# Mutations at a nanobody interface with a PRC-barrel domain

The target is a PRC-barrel domain-containing protein, and the binder is a nanobody. Both chains are numbered sequentially.

Target sequence: MRIGDMKHKEIINILDGSRLGYICDVEIDWSQGKVKTLIVPGPGKVMGLFGRELEYIIPWENIRKIGEDTILVELNPGEH

Starting nanobody sequence: EVQLVESGGGLVQAGGSLRLSCVASGIGANIDDMAWYRQPPGNERDWVATILPDLTSYADSVKGRFTVSRDNAKNTLYLQMNSLEPEDTATYYCWDLDISIWGQGTLVTVSS

A model of the two together, with the target as the first chain:
Amino acid sequence: MRIGDMKHKEIINILDGSRLGYICDVEIDWSQGKVKTLIVPGPGKVMGLFGRELEYIIPWENIRKIGEDTILVELNPGEH
Amino acid sequence: EVQLVESGGGLVQAGGSLRLSCVASGIGANIDDMAWYRQPPGNERDWVATILPDLTSYADSVKGRFTVSRDNAKNTLYLQMNSLEPEDTATYYCWDLDISIWGQGTLVTVSS
């Protein structure tokens, strides 16, 4: 599977049914050549100081399943 | 092609019970990774419950009243709804979390 293939899969938090949207970026562990996290744009906020936006940061370990059209993740509903 | 068909909705008095069914059919159909959502009249769809082979979770508003289960031999997902309240009035949908398809929905009306 290519990272580009993951961009069309909707990310769903199975603990609360939240539909988080689609990845916009990934973090790589360069020393091991592994994906560390998936990055998803968070709720729309006007850019704050220094132009930062909210993001969902999803550790690879929190992925439960990569489906045909979805990525199922397990995130605690209170974390952001 | 996979198809999901919900059934079991109807009119029920507050405090009553209903059991909804969702039958999956078609080549490659299974019910391993499923969810129930509901859409109250005039509102957005709300999450009700998720069921995976090793995980079942519920929205806080339905915990203790609703139970999701499955019968793999019949490719059927169930939602047992007890102690129904007027706020549970909605069209209920099952959703295949792997291929992101929805059923057509079944209407549940809870009268006070």
């Amino acid at each position: 599977m290519r990272i580009g293939d993951m961009k069309h899969k909707e990310i769903i938090n199975i603990l609360d049914g939240s539909r988080l949207g689609y990845i916009c970026d990934v973090e790589i562990d360069w020393s091991q050549g592994k994906v560390k996290t998936l990055i998803v744009p968070g709720p729309g906020k006007v850019m704050g100081l220094f132009g930062r936006e909210l993001e969902y940061i999803i550790p690879w370990e929190n992925i439960r399943k990569i489906g045909e059209d979805t990525i199922l993740v397990e995130l605690n509903p209170g974390e952001h | 092609e996979v198809q999901l068909v919900e059934s079991g909705g109807g009119l029920v008095q507050a405090g009553g019970s209903l059991r909804l069914s969702c039958v999956a059919s078609g080549i490659g159909a299974n019910i391993d990774d499923m969810a129930w959502y509901r859409q109250p009249p005039g509102n957005e769809r709300d999450w009700v419950a998720t069921i995976l082979p090793d995980l079942t979770s519920y929205a806080d508003s339905v915990k203790g009243r609703f139970t999701v289960s499955r019968d793999n031999a019949k490719n059927t997902l169930y939602l047992q709804m007890n102690s129904l309240e007027p706020e549970d009035t909605a069209t209920y949908y099952c959703w295949d979390l792997d291929i992101s398809i929805w059923g057509q929905g079944t209407l549940v009306t809870v009268s006070s």

Every structure and every effect described here is computed by a model; none has been tested at the bench.

## 1. Ile99→Tyr

The first parent, meaning the best design so far, is the starting nanobody. The candidate changes one residue in CDR3, the third binding loop. Ile99 of the binder packs against Glu68 in a target loop. Tyrosine is also large, but it brings an aromatic ring and a polar hydroxyl.

Basically, Ile99→Tyr pushes predicted binding nowhere, and the parent stays as it was. Tyr99 packs against Glu68 just as Ile99 did. Next door, the side chain of binder Asp98 loses its hydrogen bond to the backbone of Glu68. Position 99 probably tolerates either side chain because both can cover the same part of Glu68.

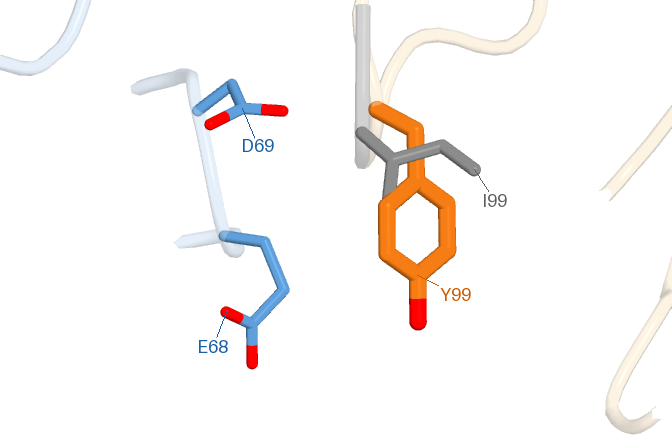
Ile99→Tyr in close-up, with the old side chain gray, the new one orange, and target residues Glu68 and Asp69 blue. In every panel, a dashed line is a polar contact in that particular model; some don't hold up in repeat predictions, and the text doesn't count them.

## 2. Trp95→Leu

Trp95 sits in CDR3 and packs on two target residues, Ile12 and Arg19. Leucine keeps the greasy character but gives up the aromatic ring and much of the bulk.

According to the prediction, Trp95→Leu makes the binder better at holding the target, so this candidate becomes the parent. Leu95 itself only grazes Ile12. The gains are in its neighbors: Tyr37 and Trp102 of the binder now pack on Arg19, and Ser100 forms a hydrogen bond with Glu10. One contact goes the other way, as Asp98 gives up its salt bridge with Lys65. A likely reading is that the smaller side chain leaves room for nearby binder residues to reach Arg19 and Glu10.

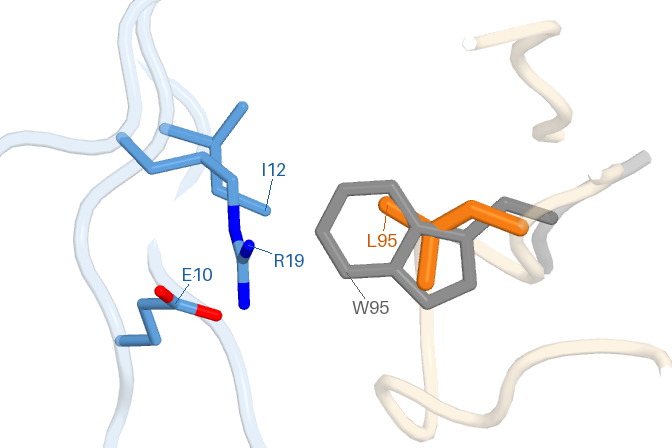
Trp95→Leu in close-up, with target residues Glu10, Ile12 and Arg19.

## 3. Thr56→Ile

Thr56 lies in CDR2, the second binding loop, and has no steady contact with the target. The mutation swaps a small polar side chain for a larger, greasy one.

Relative to the running best, Thr56→Ile seems to leave complex formation with the target unaffected, as far as the model can tell. The parent is kept. Ile56 makes no steady contact either, which probably explains the result: a side chain that does not meet the target has little direct say in binding.

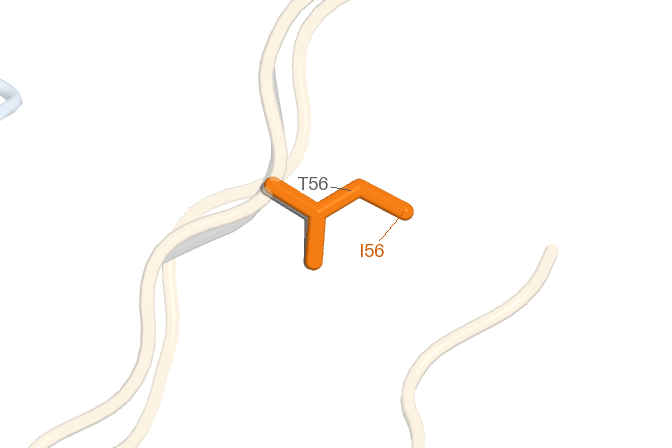
Thr56→Ile in close-up, with no target residue near enough to be drawn.

## 4. Thr50→Gln, Ser57→Glu and Leu97→Tyr

This candidate carries three mutations. In CDR2, Thr50 lightly touches target Ile14, and the side chain of Ser57 hydrogen-bonds to the backbone of Ile14. In CDR3, Leu97 packs between Ile12 and Leu72, while its own backbone hydrogen-bonds to Thr70.

Basically, the trio pushes predicted binding sharply downward, and the parent remains in place. The model settles on no reliable arrangement for the complex, so there are no new contacts to interpret. All three replacements are bulkier and more polar than what they replace, which may suit this greasy patch poorly. The trial cannot say which one does the damage.

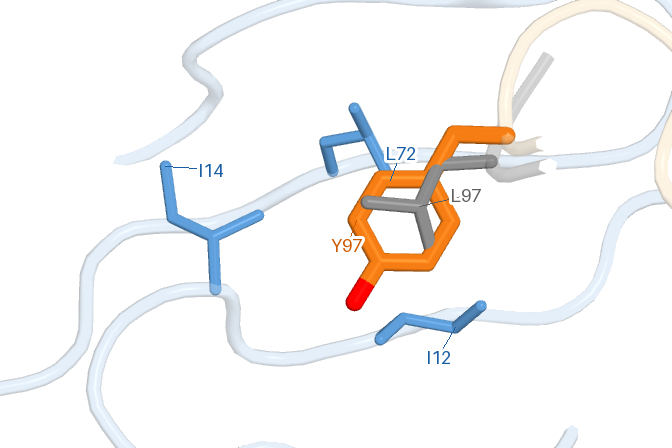
Leu97→Tyr in close-up, the variant laid onto the earlier design's pose, with target residues Ile12, Ile14 and Leu72.

## 5. Asp54→Trp, Ser57→Trp and Leu95→Glu

In the parent, Asp54 of CDR2 forms a salt bridge with target Arg64. Ser57 holds the backbone of Ile14 through its side chain, and Leu95 brushes Ile12. The candidate puts tryptophan at the first two positions and a negative charge at the third.

According to the prediction, this combination makes the binder worse at holding the target, and the parent stands. Some new contacts look attractive: Trp57 packs on Leu15 and hydrogen-bonds to its backbone, Glu95 forms a salt bridge with Arg19, and the side chain of Thr50 bonds to the backbone of Ile14. Trp54, however, only skims Arg64. Tyr37 no longer packs on Arg19, and Ser100 loses Glu10. Perhaps the new charge pair does not repay those losses, though the three mutations cannot be separated.

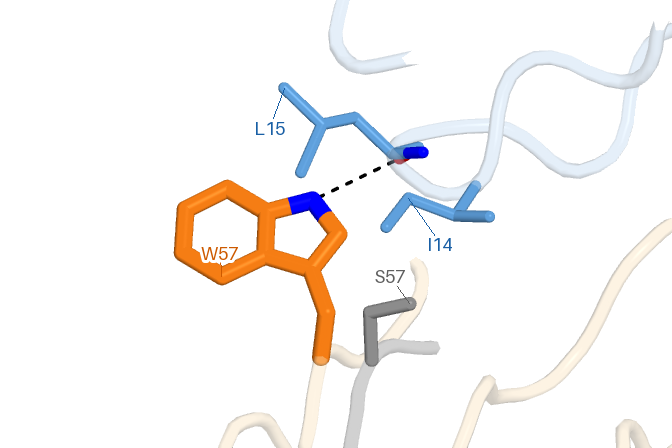
Ser57→Trp in close-up, with target residues Ile14 and Leu15.

## 6. Ile31→Val, Leu55→Val and Ser57→Asn

Ile31, in CDR1, has no steady target contact. In CDR2, Leu55 packs on Ile14, and the side chain of Ser57 bonds to the backbone of Ile14. The first two mutations trim greasy side chains slightly; the third lengthens a polar one.

Relative to the running best, the three together seem to favor complex formation with the target in the model, and this candidate becomes the new parent. Val31 still touches nothing steadily, and Val55 makes only light contact with Ile14 and Arg64. Asn57 keeps the bond to the backbone of Ile14 and also packs on Leu15. Nearby, Thr50 packs more firmly on Ile14 and Leu52 reaches Arg64. Asparagine's extra length may help it do two jobs at once, but the gain belongs to the set, not to any one member.

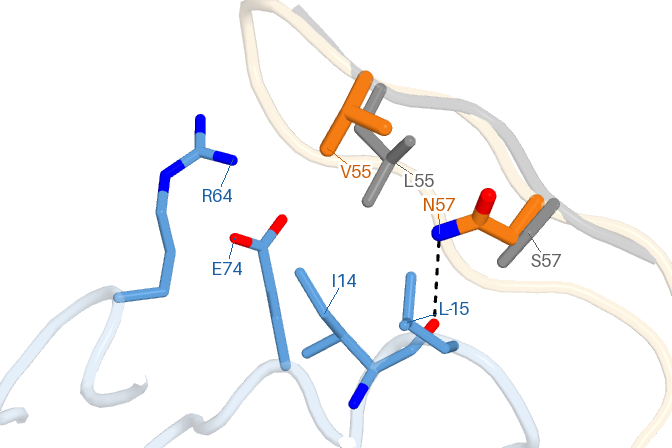
Ser57→Asn and Leu55→Val in close-up, with target residues Ile14, Leu15, Arg64 and Glu74.

## 7. Thr50→Ala

Thr50 now packs on target Ile14. Alanine removes most of its side chain, including the hydroxyl.

Basically, Thr50→Ala pushes predicted binding downward, and the parent is unchanged. Ala50 scarcely reaches Ile14. With only one mutation in play, the drop can be assigned to this position, and the likely cause is simple: the smaller side chain covers less of Ile14.

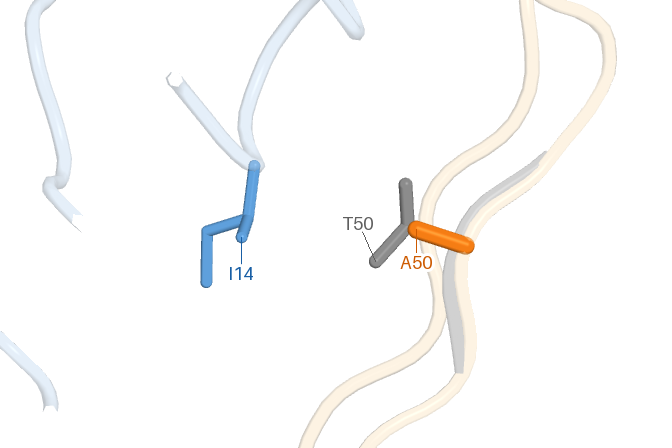
Thr50→Ala in close-up, with target residue Ile14.

## 8. Val55→Phe, Thr56→Ile and Leu95→Trp

Val55 lightly touches Ile14 and Arg64, Thr56 has no steady contact, and Leu95 grazes Ile12. This candidate adds bulk at all three positions, and at 95 it restores the starting design's tryptophan.

According to the prediction, the combination makes the binder far worse at holding the target, so the parent carries on. Yet the new side chains do find partners: Phe55 packs on Ile14 and Leu15, and Trp95 on Ile12 and Arg19. Asp33 also packs on Lys65, and Leu52 on Leu72. Against this, Tyr37 comes off Gly17, Thr50 comes off Ile14, and the side chain of Asn57 trades the backbone of Ile14 for that of Leu15. The added bulk may push well-placed neighbors aside. Thr56→Ile was neutral alone in an earlier parent, but the other two remain entangled.

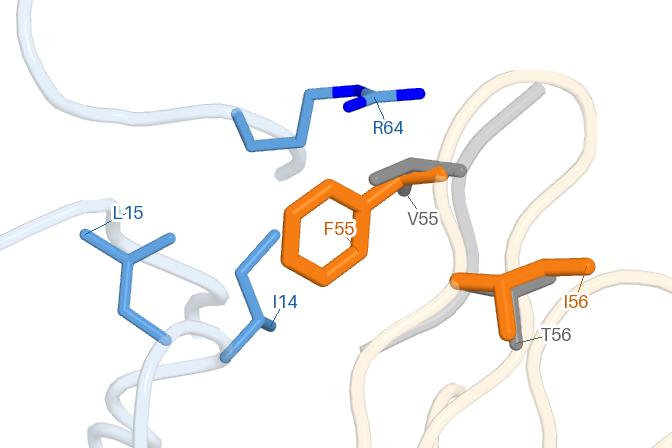
Val55→Phe and Thr56→Ile in close-up, with target residues Ile14, Leu15 and Arg64.

## 9. Leu52→Phe, Asn57→His and Asp98→Gly

Leu52 packs on Ile14 and Arg64. Asn57 bonds to the backbone of Ile14 and packs on Leu15. Asp98, in CDR3, is the busiest of the three: its backbone hydrogen-bonds to the backbones of Glu68 and Asp69 and also to Thr70, while its side chain bonds to the backbone of Glu68.

Relative to the running best, this candidate seems to strongly disfavor complex formation with the target, again as a prediction. The parent holds. Phe52 keeps both of leucine's contacts. His57 keeps Leu15 but loses the bond to Ile14, and Gly98 has no steady contact left. Glycine offers no side chain for bonding and makes the loop more flexible, so position 98 is a plausible contributor, though not a proven one in this mixture.

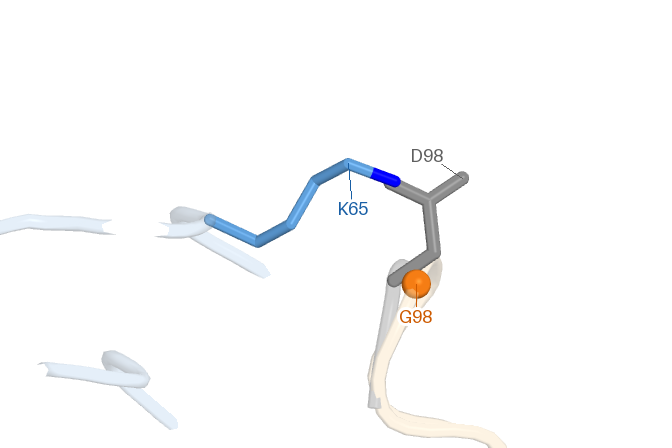
Asp98→Gly in close-up, the old binder laid onto the new pose, with target residue Lys65.

## 10. Thr50→Val, Asn57→Ser and Leu95→Ala

Thr50 packs on Ile14, Asn57 bonds to its backbone and packs on Leu15, and Leu95 grazes Ile12. Here position 57 returns to serine, while 50 becomes wholly greasy and 95 shrinks.

Basically, the trio pushes predicted binding steeply downward, and the parent is retained. Val50 still packs on Ile14, and Ser57 still bonds to its backbone and packs there too. Ala95 touches nothing steadily. The whole binding pose shifts: Asp33 packs on Lys65, but Tyr37 leaves Gly17, Leu97 leaves Ile12, and the backbone of Asp98 loses Thr70. Shrinking position 95 may leave the area near Ile12 poorly filled, but the contacts do not show which mutation starts the shift.

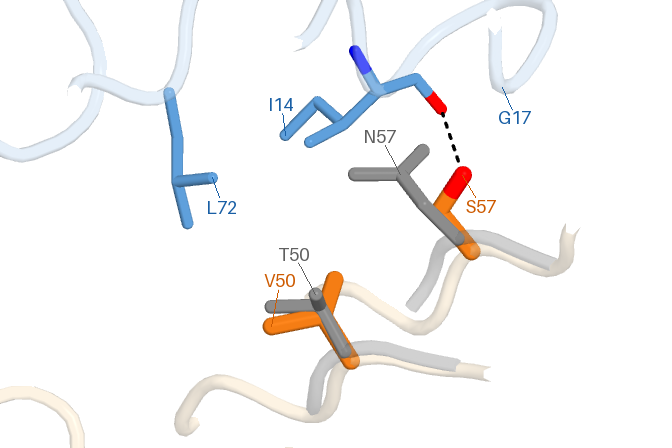
Asn57→Ser and Thr50→Val in close-up, the old binder laid onto the new pose, with target residues Ile14, Gly17 and Leu72.

## 11. Ser100→Asn

Ser100, near the end of CDR3, hydrogen-bonds to target Glu10. Asparagine is longer and remains uncharged and polar.

According to the prediction, Ser100→Asn makes the binder better at holding the target, and the candidate takes over as parent. Asn100 keeps Glu10, adds a hydrogen bond to Arg19, and packs on Asp69 and Thr70. There are small costs elsewhere: Leu52 leaves Ile14, Asn57 leaves Leu15, and the backbone of Asp98 loses Thr70. The likely advantage is that a neutral amide can bond with an acidic and a basic neighbor alike.

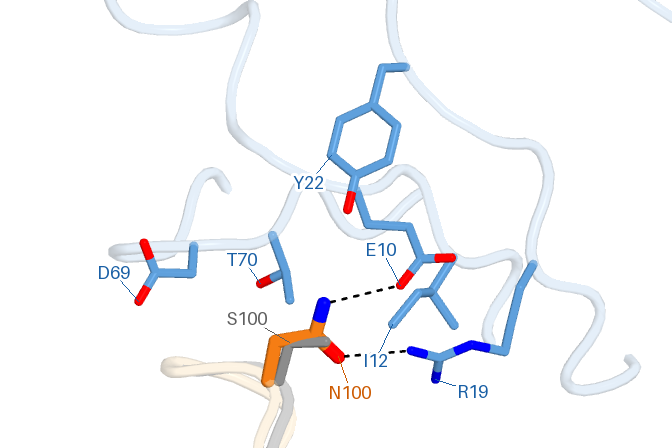
Ser100→Asn in close-up, with target residues Glu10, Ile12, Arg19, Tyr22, Asp69 and Thr70.

## 12. Val55→Leu, Thr56→Ile and Asn100→Ser

Val55 lightly touches Ile14 and Arg64, Thr56 touches nothing steadily, and Asn100 engages Glu10, Arg19, Asp69 and Thr70. Two of these mutations, at 55 and 100, restore residues from the starting design.

Relative to the running best, the set seems to disfavor complex formation with the target by a wide predicted margin, and the parent stays. Leu55 packs on Ile14, and Ile56 remains idle. Ser100 keeps only Glu10, although Tyr37 now packs on Arg19. Serine's shorter reach probably contributes, in line with the previous trial, but the contacts do not fully explain so large a fall.

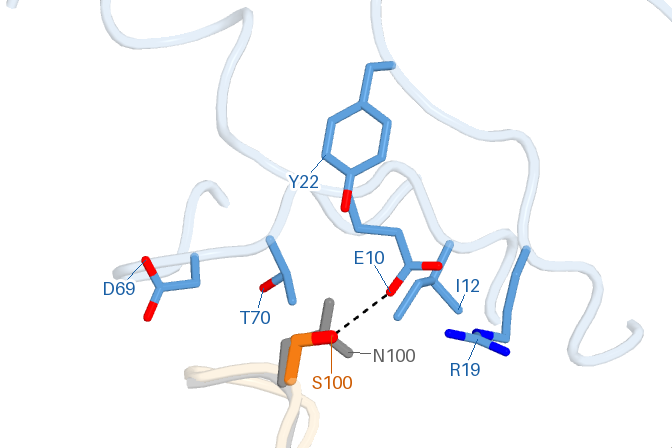
Asn100→Ser in close-up, with target residues Glu10, Ile12, Arg19, Tyr22, Asp69 and Thr70.

## 13. Thr50→Trp, Leu95→Val and Asp98→His

Thr50 packs on Ile14, and Leu95 grazes Ile12 and Arg19. Asp98 pairs backbone to backbone with Glu68 and Asp69, and its side chain bonds to the backbone of Glu68.

Basically, this candidate pushes predicted binding far downward, leaving the parent in place. Trp50 packs on Ile14 and Leu15, while Val95 only brushes Arg19. His98 keeps the backbone pairing and packs on Gly67 and Glu68, but loses the side-chain bond. Tyr37 gains a hydrogen bond to Arg19 yet leaves Gly17, Asn57 loses the backbone of Ile14, and Leu97 leaves Ile12. Tryptophan's bulk may disturb its neighbors, but the shares of the three mutations stay unknown.

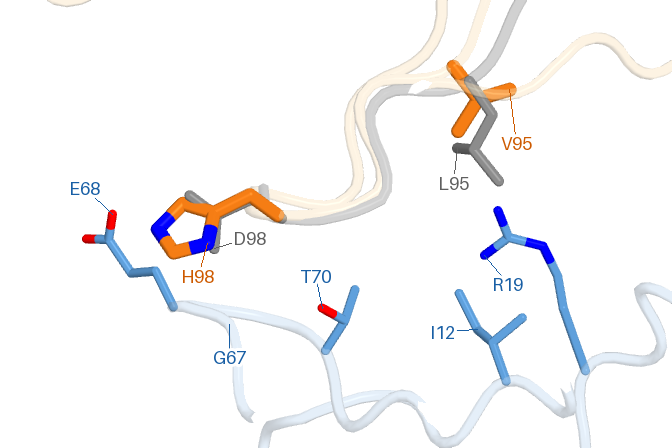
Asp98→His and Leu95→Val in close-up, with target residues Ile12, Arg19, Gly67, Glu68 and Thr70.

## 14. Asn100→Asp

Asn100 hydrogen-bonds to Glu10 and Arg19 and packs on Asp69 and Thr70. Aspartate is almost the same size but carries a negative charge.

According to the prediction, Asn100→Asp makes the binder far worse at holding the target, and the parent is kept. Asp100 forms a salt bridge with Arg19 and still packs on Thr70, but its charge now lies close to that of Glu10. In CDR2, Thr50, Leu52 and Asn57 gain contacts with Ile14 or Leu15, while Tyr37 leaves Gly17 and Trp102 leaves Arg19. Repulsion between the two acids is the likeliest reason, since size hardly changes.

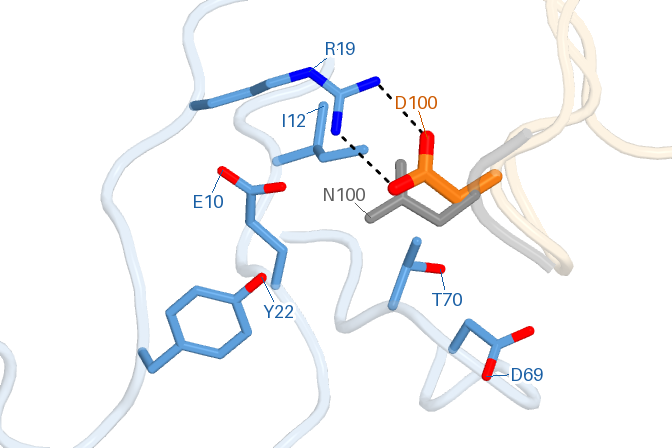
Asn100→Asp in close-up, with target residues Glu10, Ile12, Arg19, Tyr22, Asp69 and Thr70.

## 15. Asp33→Glu, Asn57→Gly and Leu95→Tyr

Asp33, in CDR1, forms a salt bridge with target Lys65. Asn57 bonds through its side chain to the backbone of Ile14, and Leu95 grazes Ile12 and Arg19.

Relative to the running best, the trio seems to disfavor complex formation with the target heavily, according to the model. The parent stays. No trustworthy pose emerges, so the new contacts cannot be read. Glycine has no side chain with which to replace asparagine's bond, which may be part of the problem, but the other two mutations could matter as much.

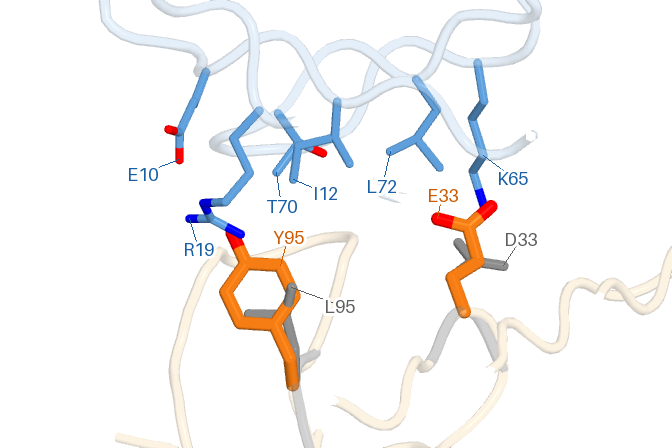
Leu95→Tyr and Asp33→Glu in close-up, the variant laid onto the earlier design's pose, with target residues Glu10, Ile12, Arg19, Lys65, Thr70 and Leu72.

## 16. Asp54→Gln

Asp54 forms a salt bridge with target Arg64. Glutamine is longer and polar but has no charge.

Basically, Asp54→Gln pushes predicted binding nowhere, and the parent is unchanged. Gln54 makes no steady contact, so the salt bridge disappears without a visible penalty. That charge pair probably contributes little net binding here.

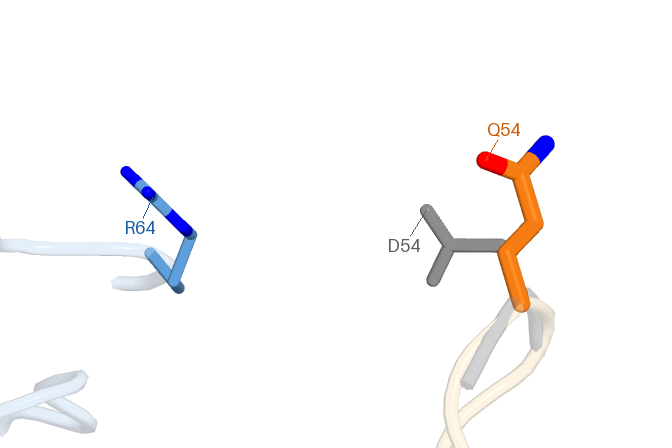
Asp54→Gln in close-up, with target residue Arg64.

## The overall best and what this target wants

The best design is the candidate from trial 11. It differs from the start by Ile31→Val, Leu55→Val, Ser57→Asn, Trp95→Leu and Ser100→Asn, and is predicted to bind far better than the start.

Final nanobody sequence: EVQLVESGGGLVQAGGSLRLSCVASGIGANVDDMAWYRQPPGNERDWVATILPDVTNYADSVKGRFTVSRDNAKNTLYLQMNSLEPEDTATYYCLDLDINIWGQGTLVTVSS

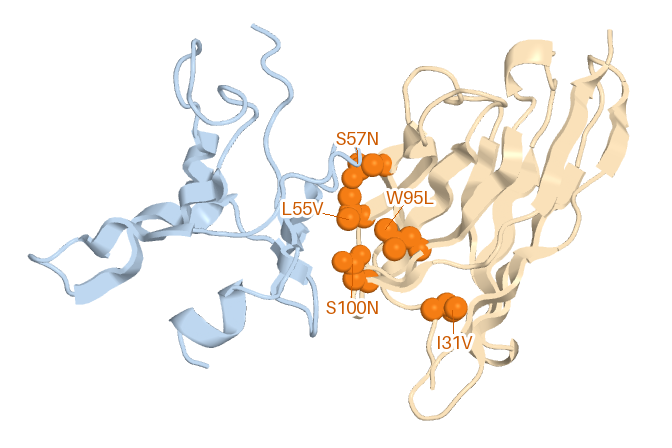
The whole final complex, with the target pale blue, the binder pale orange, and the side chains that differ from the start shown as orange spheres.

The predictions favor a binder that meets this target with modest, well-fitted side chains. The clearest lesson is at position 100, beside Glu10 and Arg19: a neutral, polar asparagine is favored over serine, and a negative charge is strongly disfavored. At position 50, threonine covers Ile14 better than alanine does; larger or greasier replacements appeared only in failing combinations. At position 95, leucine is favored over tryptophan, and no other replacement improved a design, though each came with other mutations.

Other lessons are less certain. Asn57, which holds the backbone of Ile14, arrived in a successful group, and every group that replaced it fared far worse. Leu97, against Ile12 and Leu72, and Asp98, along Glu68 and Asp69, look worth keeping, but were changed only alongside other residues. Asp33, facing Lys65, is in the same position.

Some positions look forgiving. Position 99 accepts isoleucine or tyrosine, position 56 makes no steady contact, and the salt bridge from Asp54 to Arg64 seems dispensable. The general caution is that a new contact is not automatically a gain: several candidates added packing or a salt bridge and were still predicted to bind worse. Here the predictions favor avoiding extra bulk that displaces neighbors and negative charge near Glu10.